A binder for this site has to solve a problem of mixed chemistry. The target is PurS, a subunit of phosphoribosylformylglycinamidine synthase from Verrucomicrobiota, and its surface here interleaves greasy side chains with charged groups and exposed backbone. Covering the nonpolar parts releases water, but any polar group buried along the way needs a new hydrogen-bond partner. The binder is a nanobody.

Target sequence: MKFHVVVRPKAAVLDPQGAAVQEAMQHLGMPEVRSVRIGKYLEIEVEGDEAEFEPRLHQLCRDLLSNPVIEDYELRNAEAQGA

Starting nanobody: QVQLVESGGGLVQPGGSLRLSCAASGFLSDDYIHSWVRQAPGEGFEWVSSIYRRDRRYDGDSAKGRFTTSRDDAKNTLYLQMSNLQPEDTGVYYCATLDVRSILNQFTSWGQGTQVTVSS

Predicted structure:
């Protein structure tokens, strides 16, 4: 089974990697850049085809792949193709 | 592993001020984000503010304009200076660390917390 996970920062200010990229872009010729926000995109392939994989993946999204204090996640079954 | 101990909480009247401290057992690191996180009774954790290195401060909406985070590397201590405290600021305040080299953005160390109560 294939799953996609998107993890994004919650509030605008806790993203030091985004701030570092913003500064680099400004230094390299785009001083107009006002904000850069960096998220994570995971493509996860799980061996087998079991319905319980999705709730187990949700638990890993909450406990490992995101930090619920500062991030939000979306988990999608890629075989559902955005439906 | 870094051990973190918060202190400086207490009972304060609305409009009052407190300074929280977070003593670290090791050197404060430029590879970590040092954060203040709070939890009101019966609620989830709310990010308050962070400091990365000595010169990059990030404030949550609840902290903006009222709270200032800082670090003292000689004492291996983080501070949260809080002003104009309101009853909604009541909760347990934690310091936590996040390794910027980790792609997973997990807090790897937490303190035990210090209680802040804002009540008339």
């Amino acid at each position: 089974m294939k799953f996609h996970v998107v993890v994004r920062p919650k509030a605008a200010v806790l993203d030091p990697q985004g701030a570092a990229v913003q500064e680099a872009m400004q230094h390299l010729g785009m001083p107009e850049v006002r904000s850069v926000r960096i998220g994570k995109y995971l493509e996860i392939e799980v061996e087998g085809d079991e319905a319980e994989f999705e709730p187990r993946l949700h638990q890993l999204c909450r406990d490992l792949l995101s930090n619920p204090v500062i991030e939000d996640y979306e988990l999608r079954n890629a075989e559902a193709q955005g439906a | 592993q870094v051990q973190l101990v918060e202190s400086g909480g207490g009972l304060v009247q609305p409009g009052g001020s407190l300074r929280l401290s977070c003593a670290a057992s090791g050197f404060l690191s430029d590879d970590y984000i040092h954060s203040w996180v709070r939890q009101a009774p019966g609620e989830g954790f709310e990010w308050v503010s962070s400091i990365y290195r000595r010169d990059r401060r990030y404030d949550g909406d609840s902290a903006k304009g009222r709270f200032t985070t800082s670090r003292d590397d000689a004492k291996n201590t983080l501070y949260l200076q809080m002003s104009n405290l309101q009853p909604e600021d009541t909760g347990v305040y934690y310091c936590a660390t996040l390794d910027v080299r980790s792609i997973l953005n997990q807090f790897t160390s937490w303190g035990q917390g210090t209680q802040v109560t804002v009540s008339s």

All structures here are computed, and the effect of each mutation is deduced from how a model rates the predicted interface, with nothing measured. Numbering runs sequentially along each chain and follows no antibody scheme. Mutations are always in the binder, and each variant is built on and compared with the reference, the best design so far.

At the start, the binder's Ile33, Ser50 and Tyr52 cover the target's Leu14 and Pro16, while its framework residues Val37, Phe45 and Trp47 meet target Val13, Leu14, Val69 and Ile70. CDR3 reaches target Gln17, Lys40 and the stretch from Leu64 to Glu71.

## Variant 1: position 106

The CDR3 mutation p.Gln106Tyr scores below the reference. Gln106 hydrogen-bonds to the backbone of target Leu64 and Ser66 and rests against Asn67. A rigid phenol probably cannot reproduce the amide's bonding geometry, though the variant's placement is too uncertain to assign new contacts.

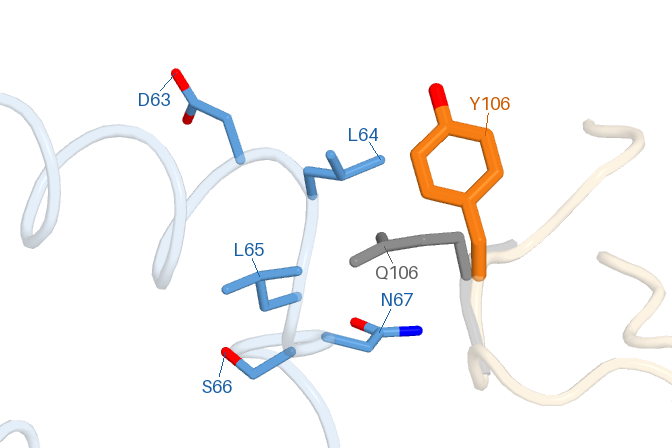
Close-up of p.Gln106Tyr, with the old side chain in gray, the new one in orange and target residues Asp63 to Asn67 in blue. Dashes in these pictures mark polar contacts in a single prediction; the text goes by what most predictions agree on, which may be fewer bonds.

## Variant 2: positions 59, 98, 106 and 107

Together, p.Asp59Phe in CDR2 and p.Leu98Arg, p.Gln106Gly and p.Phe107Met in CDR3 are predicted to be damaging. Asp59 and Leu98 have little contact to lose. Glycine, however, removes the Gln106 amide, and methionine replaces a ring that lies against target Asn67, Val69 and Ile70. Either could matter, but no reliable binding mode emerges and the effects cannot be separated.

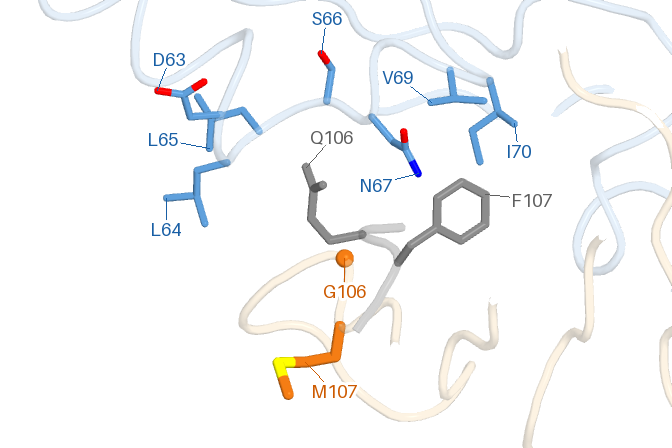
The p.Gln106Gly and p.Phe107Met sites near target Leu64, Ser66, Asn67, Val69 and Ile70, with the variant laid onto the earlier design's pose.

## Variant 3: position 59

On its own, p.Asp59Glu is predicted to be neutral. Neither acid makes a persistent contact with the target, so lengthening this CDR2 side chain while keeping its charge apparently changes little. The reference keeps Asp59.

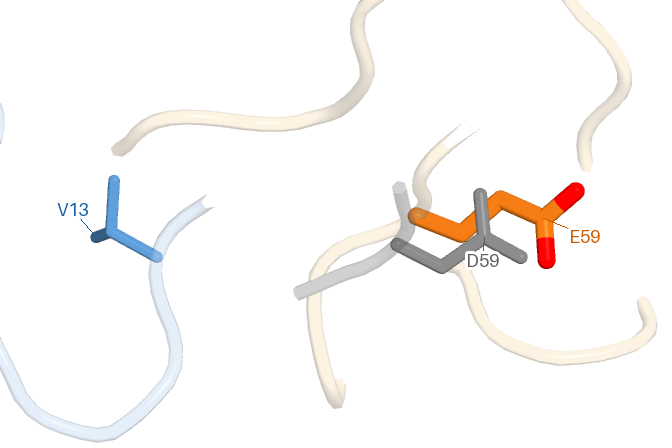
The p.Asp59Glu site, shown with target Val13.

## Variant 4: position 52

The CDR2 mutation p.Tyr52Ser is predicted to be tolerated, scoring about level with the reference. Tyr52 lies against target Pro16, a pairing that generally suits aromatic rings. Serine is too small to offer the same surface, and the variant cannot be docked with confidence, so the tie is weak evidence that the ring is dispensable. Tyr52 stays.

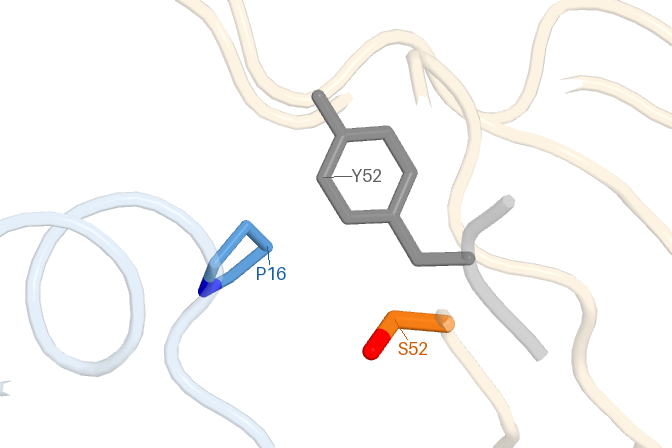
Close-up of p.Tyr52Ser beside target Pro16.

## Variant 5: positions 50, 52, 105 and 107

The combination of p.Ser50Asp, p.Tyr52Trp, p.Asn105Ser and p.Phe107Leu is expected to hurt. In the reference, Ser50 touches target Leu14 and Tyr52 touches Pro16. Asn105 bonds to target Glu71 and, through backbone, to Asn67, beside the patch covered by Phe107. A charge next to leucine, a bulkier ring and shorter CDR3 side chains are all plausible costs, but the uncertain pose singles out none.

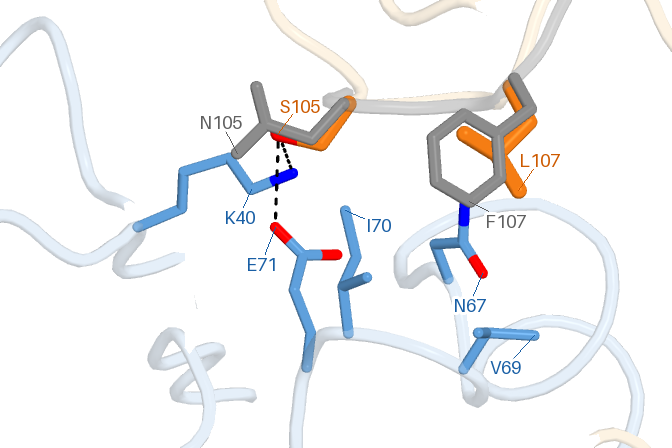
The p.Asn105Ser and p.Phe107Leu sites with target Lys40, Asn67, Val69, Ile70 and Glu71.

## Variant 6: position 106

With p.Gln106Trp, the design scores below the reference. The indole can donate a hydrogen bond, but it is much bulkier and stiffer than the glutamine that reaches the backbone of target Leu64 and Ser66. As with tyrosine, the model finds no dependable pose, and loss of the amide's fit is a reasonable inference.

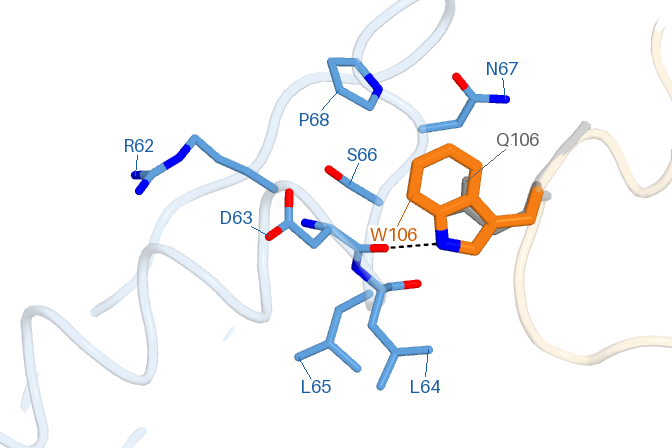
Close-up of p.Gln106Trp against target residues Arg62 to Pro68.

## Variant 7: position 50

The CDR2 mutation p.Ser50Gln is predicted to be advantageous and becomes part of the reference. Serine simply touches target Leu14, whereas glutamine keeps that contact and adds a hydrogen bond to the Leu14 backbone. Its methylenes suit the greasy side chain, and its amide suits the peptide group.

The interface shifts elsewhere too. Binder Trp47 leaves target Leu14, Arg56 loses its salt bridge to target Glu23, and Leu104 loses its backbone hydrogen bond to target Lys40. The new bond appears to outweigh these losses.

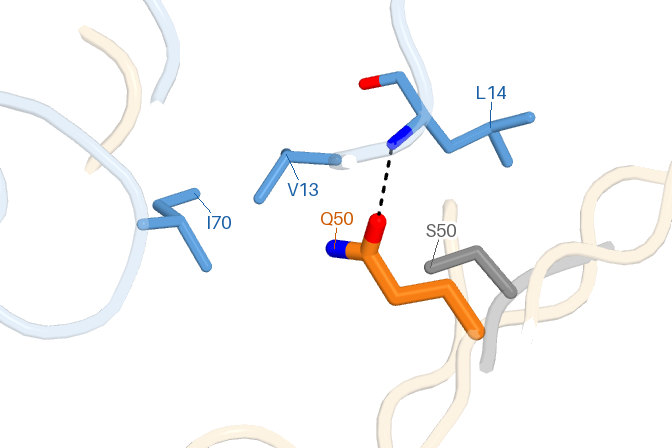
The p.Ser50Gln site with target Val13, Leu14 and Ile70.

## Variant 8: position 106

In the new reference, p.Gln106Leu is predicted to be deleterious. Gln106 still bonds to the backbone of target Leu64 and Ser66, which a hydrocarbon side chain cannot do. The variant has no trustworthy pose, and in this background nothing seems to compensate for the missing amide.

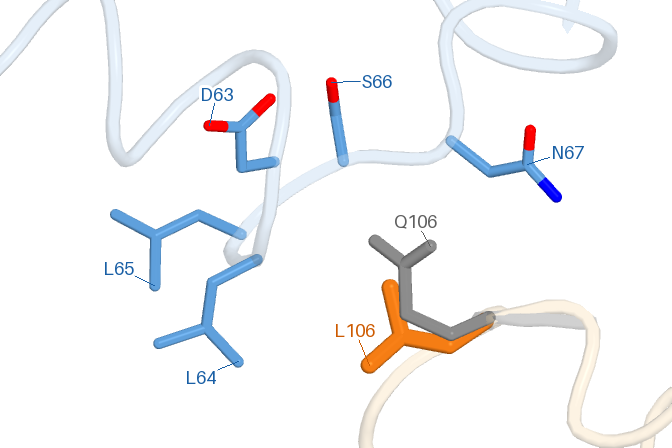
Close-up of p.Gln106Leu near target Asp63 to Asn67.

## Variant 9: position 104

The conservative CDR3 mutation p.Leu104Met scores below the reference. Leucine sits against target Leu64, while methionine settles against Leu65 instead. Both are nonpolar, so greasiness alone is not enough. Giving up Leu64, or ordering a more flexible chain, may be the cost.

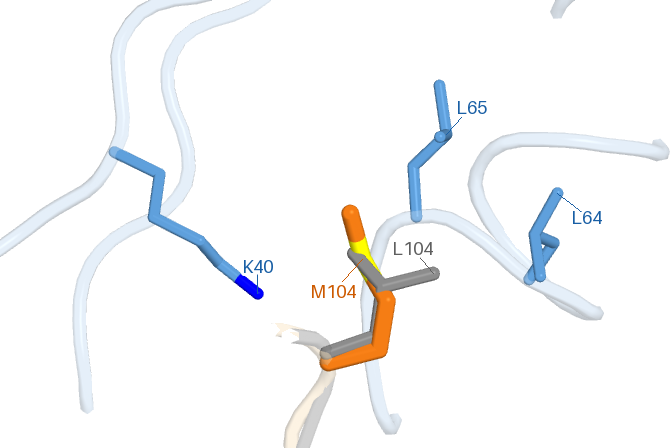
The p.Leu104Met site with target Lys40, Leu64 and Leu65.

## Variant 10: position 100

Introducing p.Val100Thr in CDR3 is predicted to be neutral, and the reference keeps valine. Both residues only graze target Pro16 and Gln17. They have nearly the same shape, and the added hydroxyl finds no partner on the target.

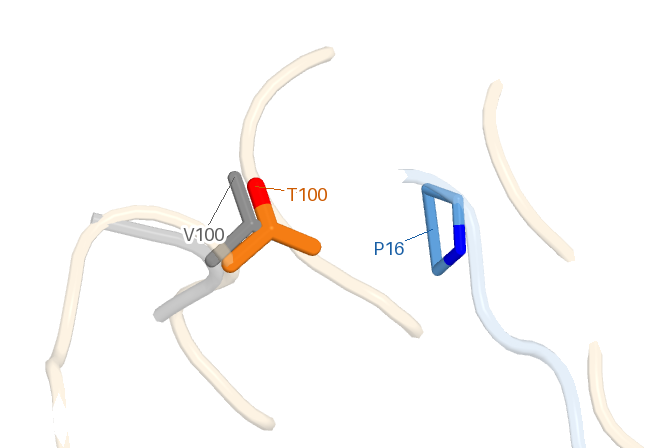
Close-up of p.Val100Thr next to target Pro16.

## Variant 11: positions 52, 100, 106 and 107

A variant carrying p.Tyr52Ile, p.Val100Tyr, p.Gln106Ser and p.Phe107Tyr scores far below the reference. It removes the ring at target Pro16, enlarges a peripheral residue, shortens the side chain that bonds to the Leu64 and Ser66 backbone, and adds a hydroxyl to the ring covering Val69 and Ile70. With no credible complex to inspect, the large drop belongs to the whole set.

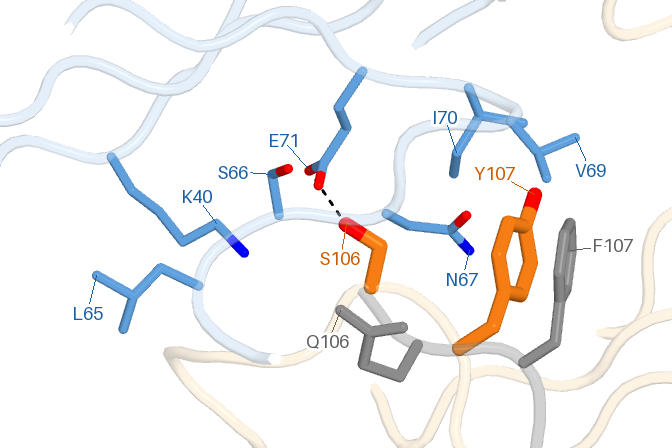
The p.Phe107Tyr and p.Gln106Ser sites with target Lys40, Leu65 to Asn67 and Val69 to Glu71.

## Variant 12: positions 56, 58, 103 and 104

Combining p.Arg56Phe and p.Tyr58Gln in CDR2 with p.Ile103Tyr and p.Leu104Ala in CDR3 is expected to hurt. Phe56 only skims target Leu14, as arginine does. Gln58 makes fuller contact than tyrosine, meeting target Ala12 and Leu14. In CDR3, the backbone hydrogen bond from position 103 to target Lys40 disappears, and Ala104 gives up Leu64 for a glancing contact with Lys40. The CDR3 losses may outweigh the CDR2 gain, although no mutation here is tested alone.

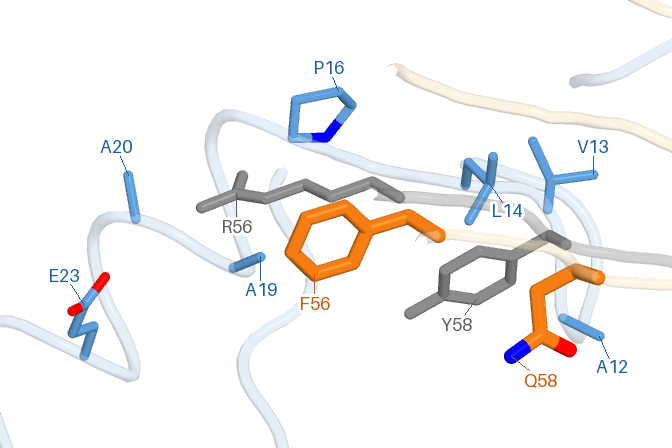
The p.Tyr58Gln and p.Arg56Phe sites with target Ala12, Val13, Leu14, Pro16 and Glu23.

## Variant 13: positions 52, 98, 105 and 107

The set p.Tyr52Ile, p.Leu98Tyr, p.Asn105Arg and p.Phe107Lys is predicted to be severely damaging. The ring at target Pro16 goes, and a larger residue replaces Leu98 at the edge of target Ile70. Arginine might in principle pair with target Glu71, but it displaces an asparagine already bonded there. Lysine brings a charge where Phe107 covers Val69 and Ile70, which is likely to be costly. These remain conjectures, since the binder's position is unresolved.

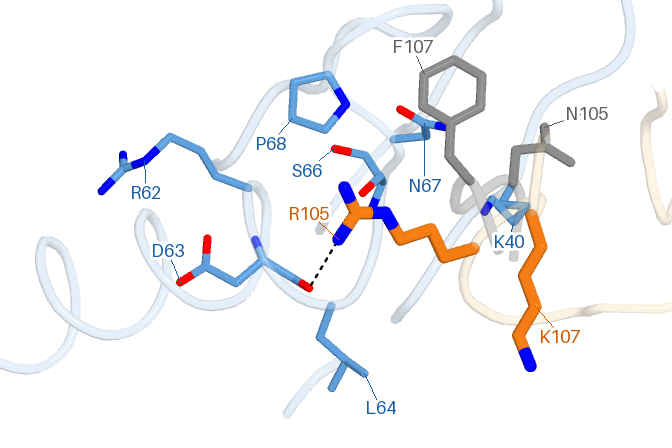
The p.Asn105Arg and p.Phe107Lys sites with target Lys40, Asp63, Leu64, Ser66 and Asn67.

## Variant 14: position 50

Alone, p.Gln50Val scores far below the reference. Valine might seem a natural neighbor for target Leu14, but it is short, branched and unable to hydrogen-bond through its side chain. No convincing pose remains, consistent with a need for glutamine's reach to the Leu14 backbone.

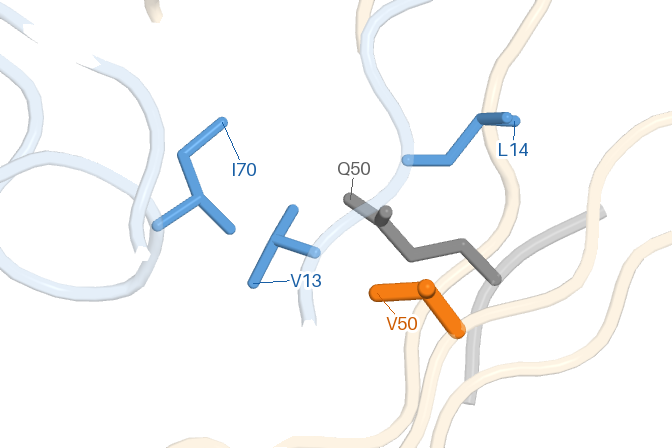
Close-up of p.Gln50Val with target Val13, Leu14 and Ile70.

## Variant 15: position 50

The mutation p.Gln50Phe is predicted to be strongly deleterious. Phenylalanine offers ample nonpolar surface but no replacement for the bond to the target Leu14 backbone, and the docking is again unreliable. Since small and large hydrophobes both fare poorly, while serine falls short of glutamine, the position seems to need a polar group at the right distance.

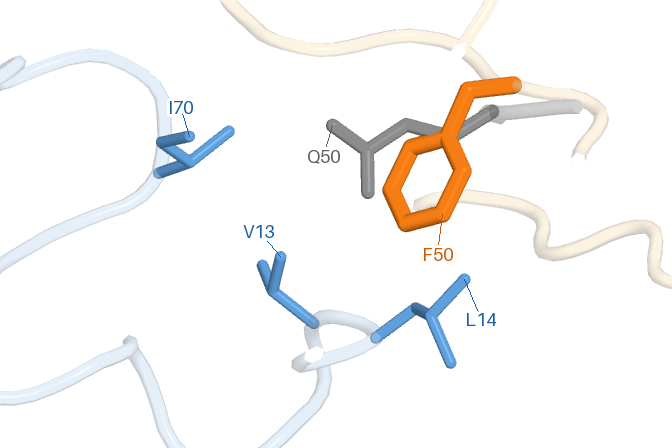
Close-up of p.Gln50Phe beside target Val13, Leu14 and Ile70.

## Variant 16: position 56

The CDR2 mutation p.Arg56Thr is predicted to be beneficial and is carried forward. Arg56, without its salt bridge since variant 7, only brushes target Leu14, and threonine makes no lasting target contact. The contacts do not explain the gain. Removing a long, charged side chain with no partner on the target is one possible reason.

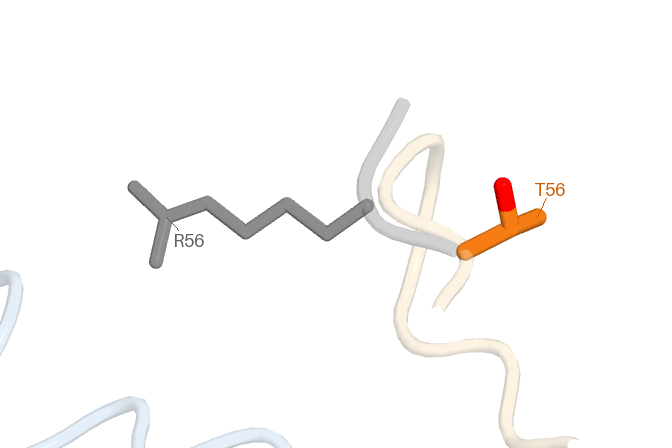
The p.Arg56Thr site, with the old binder laid onto the new pose and no target residue near enough to be drawn.

## Variant 17: positions 58, 98, 104 and 106

Together, p.Tyr58Ser, p.Leu98Gln, p.Leu104Phe and p.Gln106Leu score above the reference, and all are kept. Where Tyr58 only grazes target Ala12, serine hydrogen-bonds to its backbone and touches Leu14. Binder Thr56 now meets Leu14 as well, while Arg57 leaves it. Position 98 remains marginal to target Ile70.

In CDR3, Phe104 spans target Leu64 and Leu65, where leucine reaches only Leu64. Leu106 trades glutamine's backbone bonds for nonpolar contact with Leu64. That same mutation scores below the reference in variant 8, so its effect may depend on its neighbors, perhaps through a hydrophobic cluster with Phe104. It could also be a cost that the other mutations cover, and none can be credited individually.

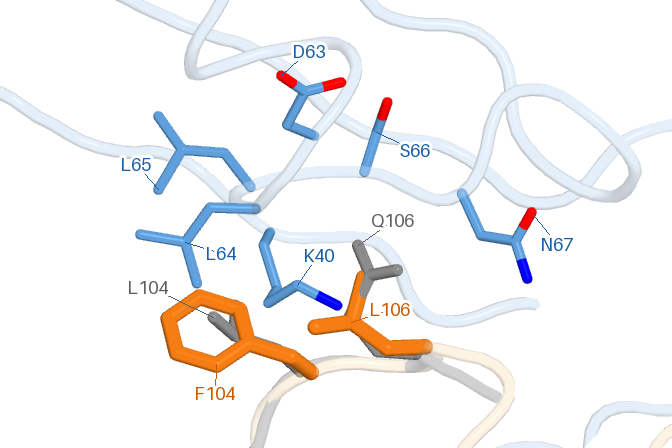
The p.Gln106Leu and p.Leu104Phe sites with target Lys40 and Asp63 to Asn67.

## The resulting design

Variant 17 is the best design overall. It carries p.Ser50Gln, p.Arg56Thr, p.Tyr58Ser, p.Leu98Gln, p.Leu104Phe and p.Gln106Leu and scores far above the start, although its predicted interface is only moderately confident.

Final nanobody: QVQLVESGGGLVQPGGSLRLSCAASGFLSDDYIHSWVRQAPGEGFEWVSQIYRRDTRSDGDSAKGRFTTSRDDAKNTLYLQMSNLQPEDTGVYYCATQDVRSIFNLFTSWGQGTQVTVSS

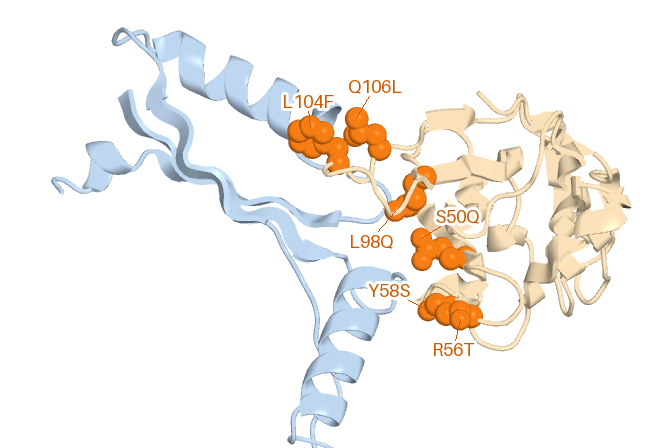
The whole final complex, with the target in pale blue, the binder in pale orange and side chains that differ from the start as orange spheres.

## What the target asks of a binder

Along the target's Ala12 to Pro16 segment, the predictions favor nonpolar cover combined with hydrogen bonds to backbone. The clearest preference is glutamine at binder position 50, which engages both the side chain and the backbone of target Leu14. Ser58 bonds to the Ala12 backbone, threonine is preferred to arginine at 56, and Ile33 and Tyr52 cover Pro16, although the need for the tyrosine is uncertain.

On the other side, the favored design covers target Leu64 and Leu65 with Phe104, assisted at Leu64 by Leu106. Target Val69 and Ile70 lie under binder Trp47 and Phe107, with Val37 also meeting Val69. Binder Ile103 bonds through backbone to target Lys40, and Asn105 bonds to Asn67 and Glu71. Every variant that alters 103, 105 or 107 scores lower, though always with other mutations present.

The predictions argue against valine or phenylalanine at 50, methionine at 104, and replacing Gln106 alone with leucine or a large aromatic residue. Conservative changes at 59 and 100 make little difference. Overall, they favor keeping a hydrogen bond to the target's backbone unless the surrounding residues change in a way that makes up for it.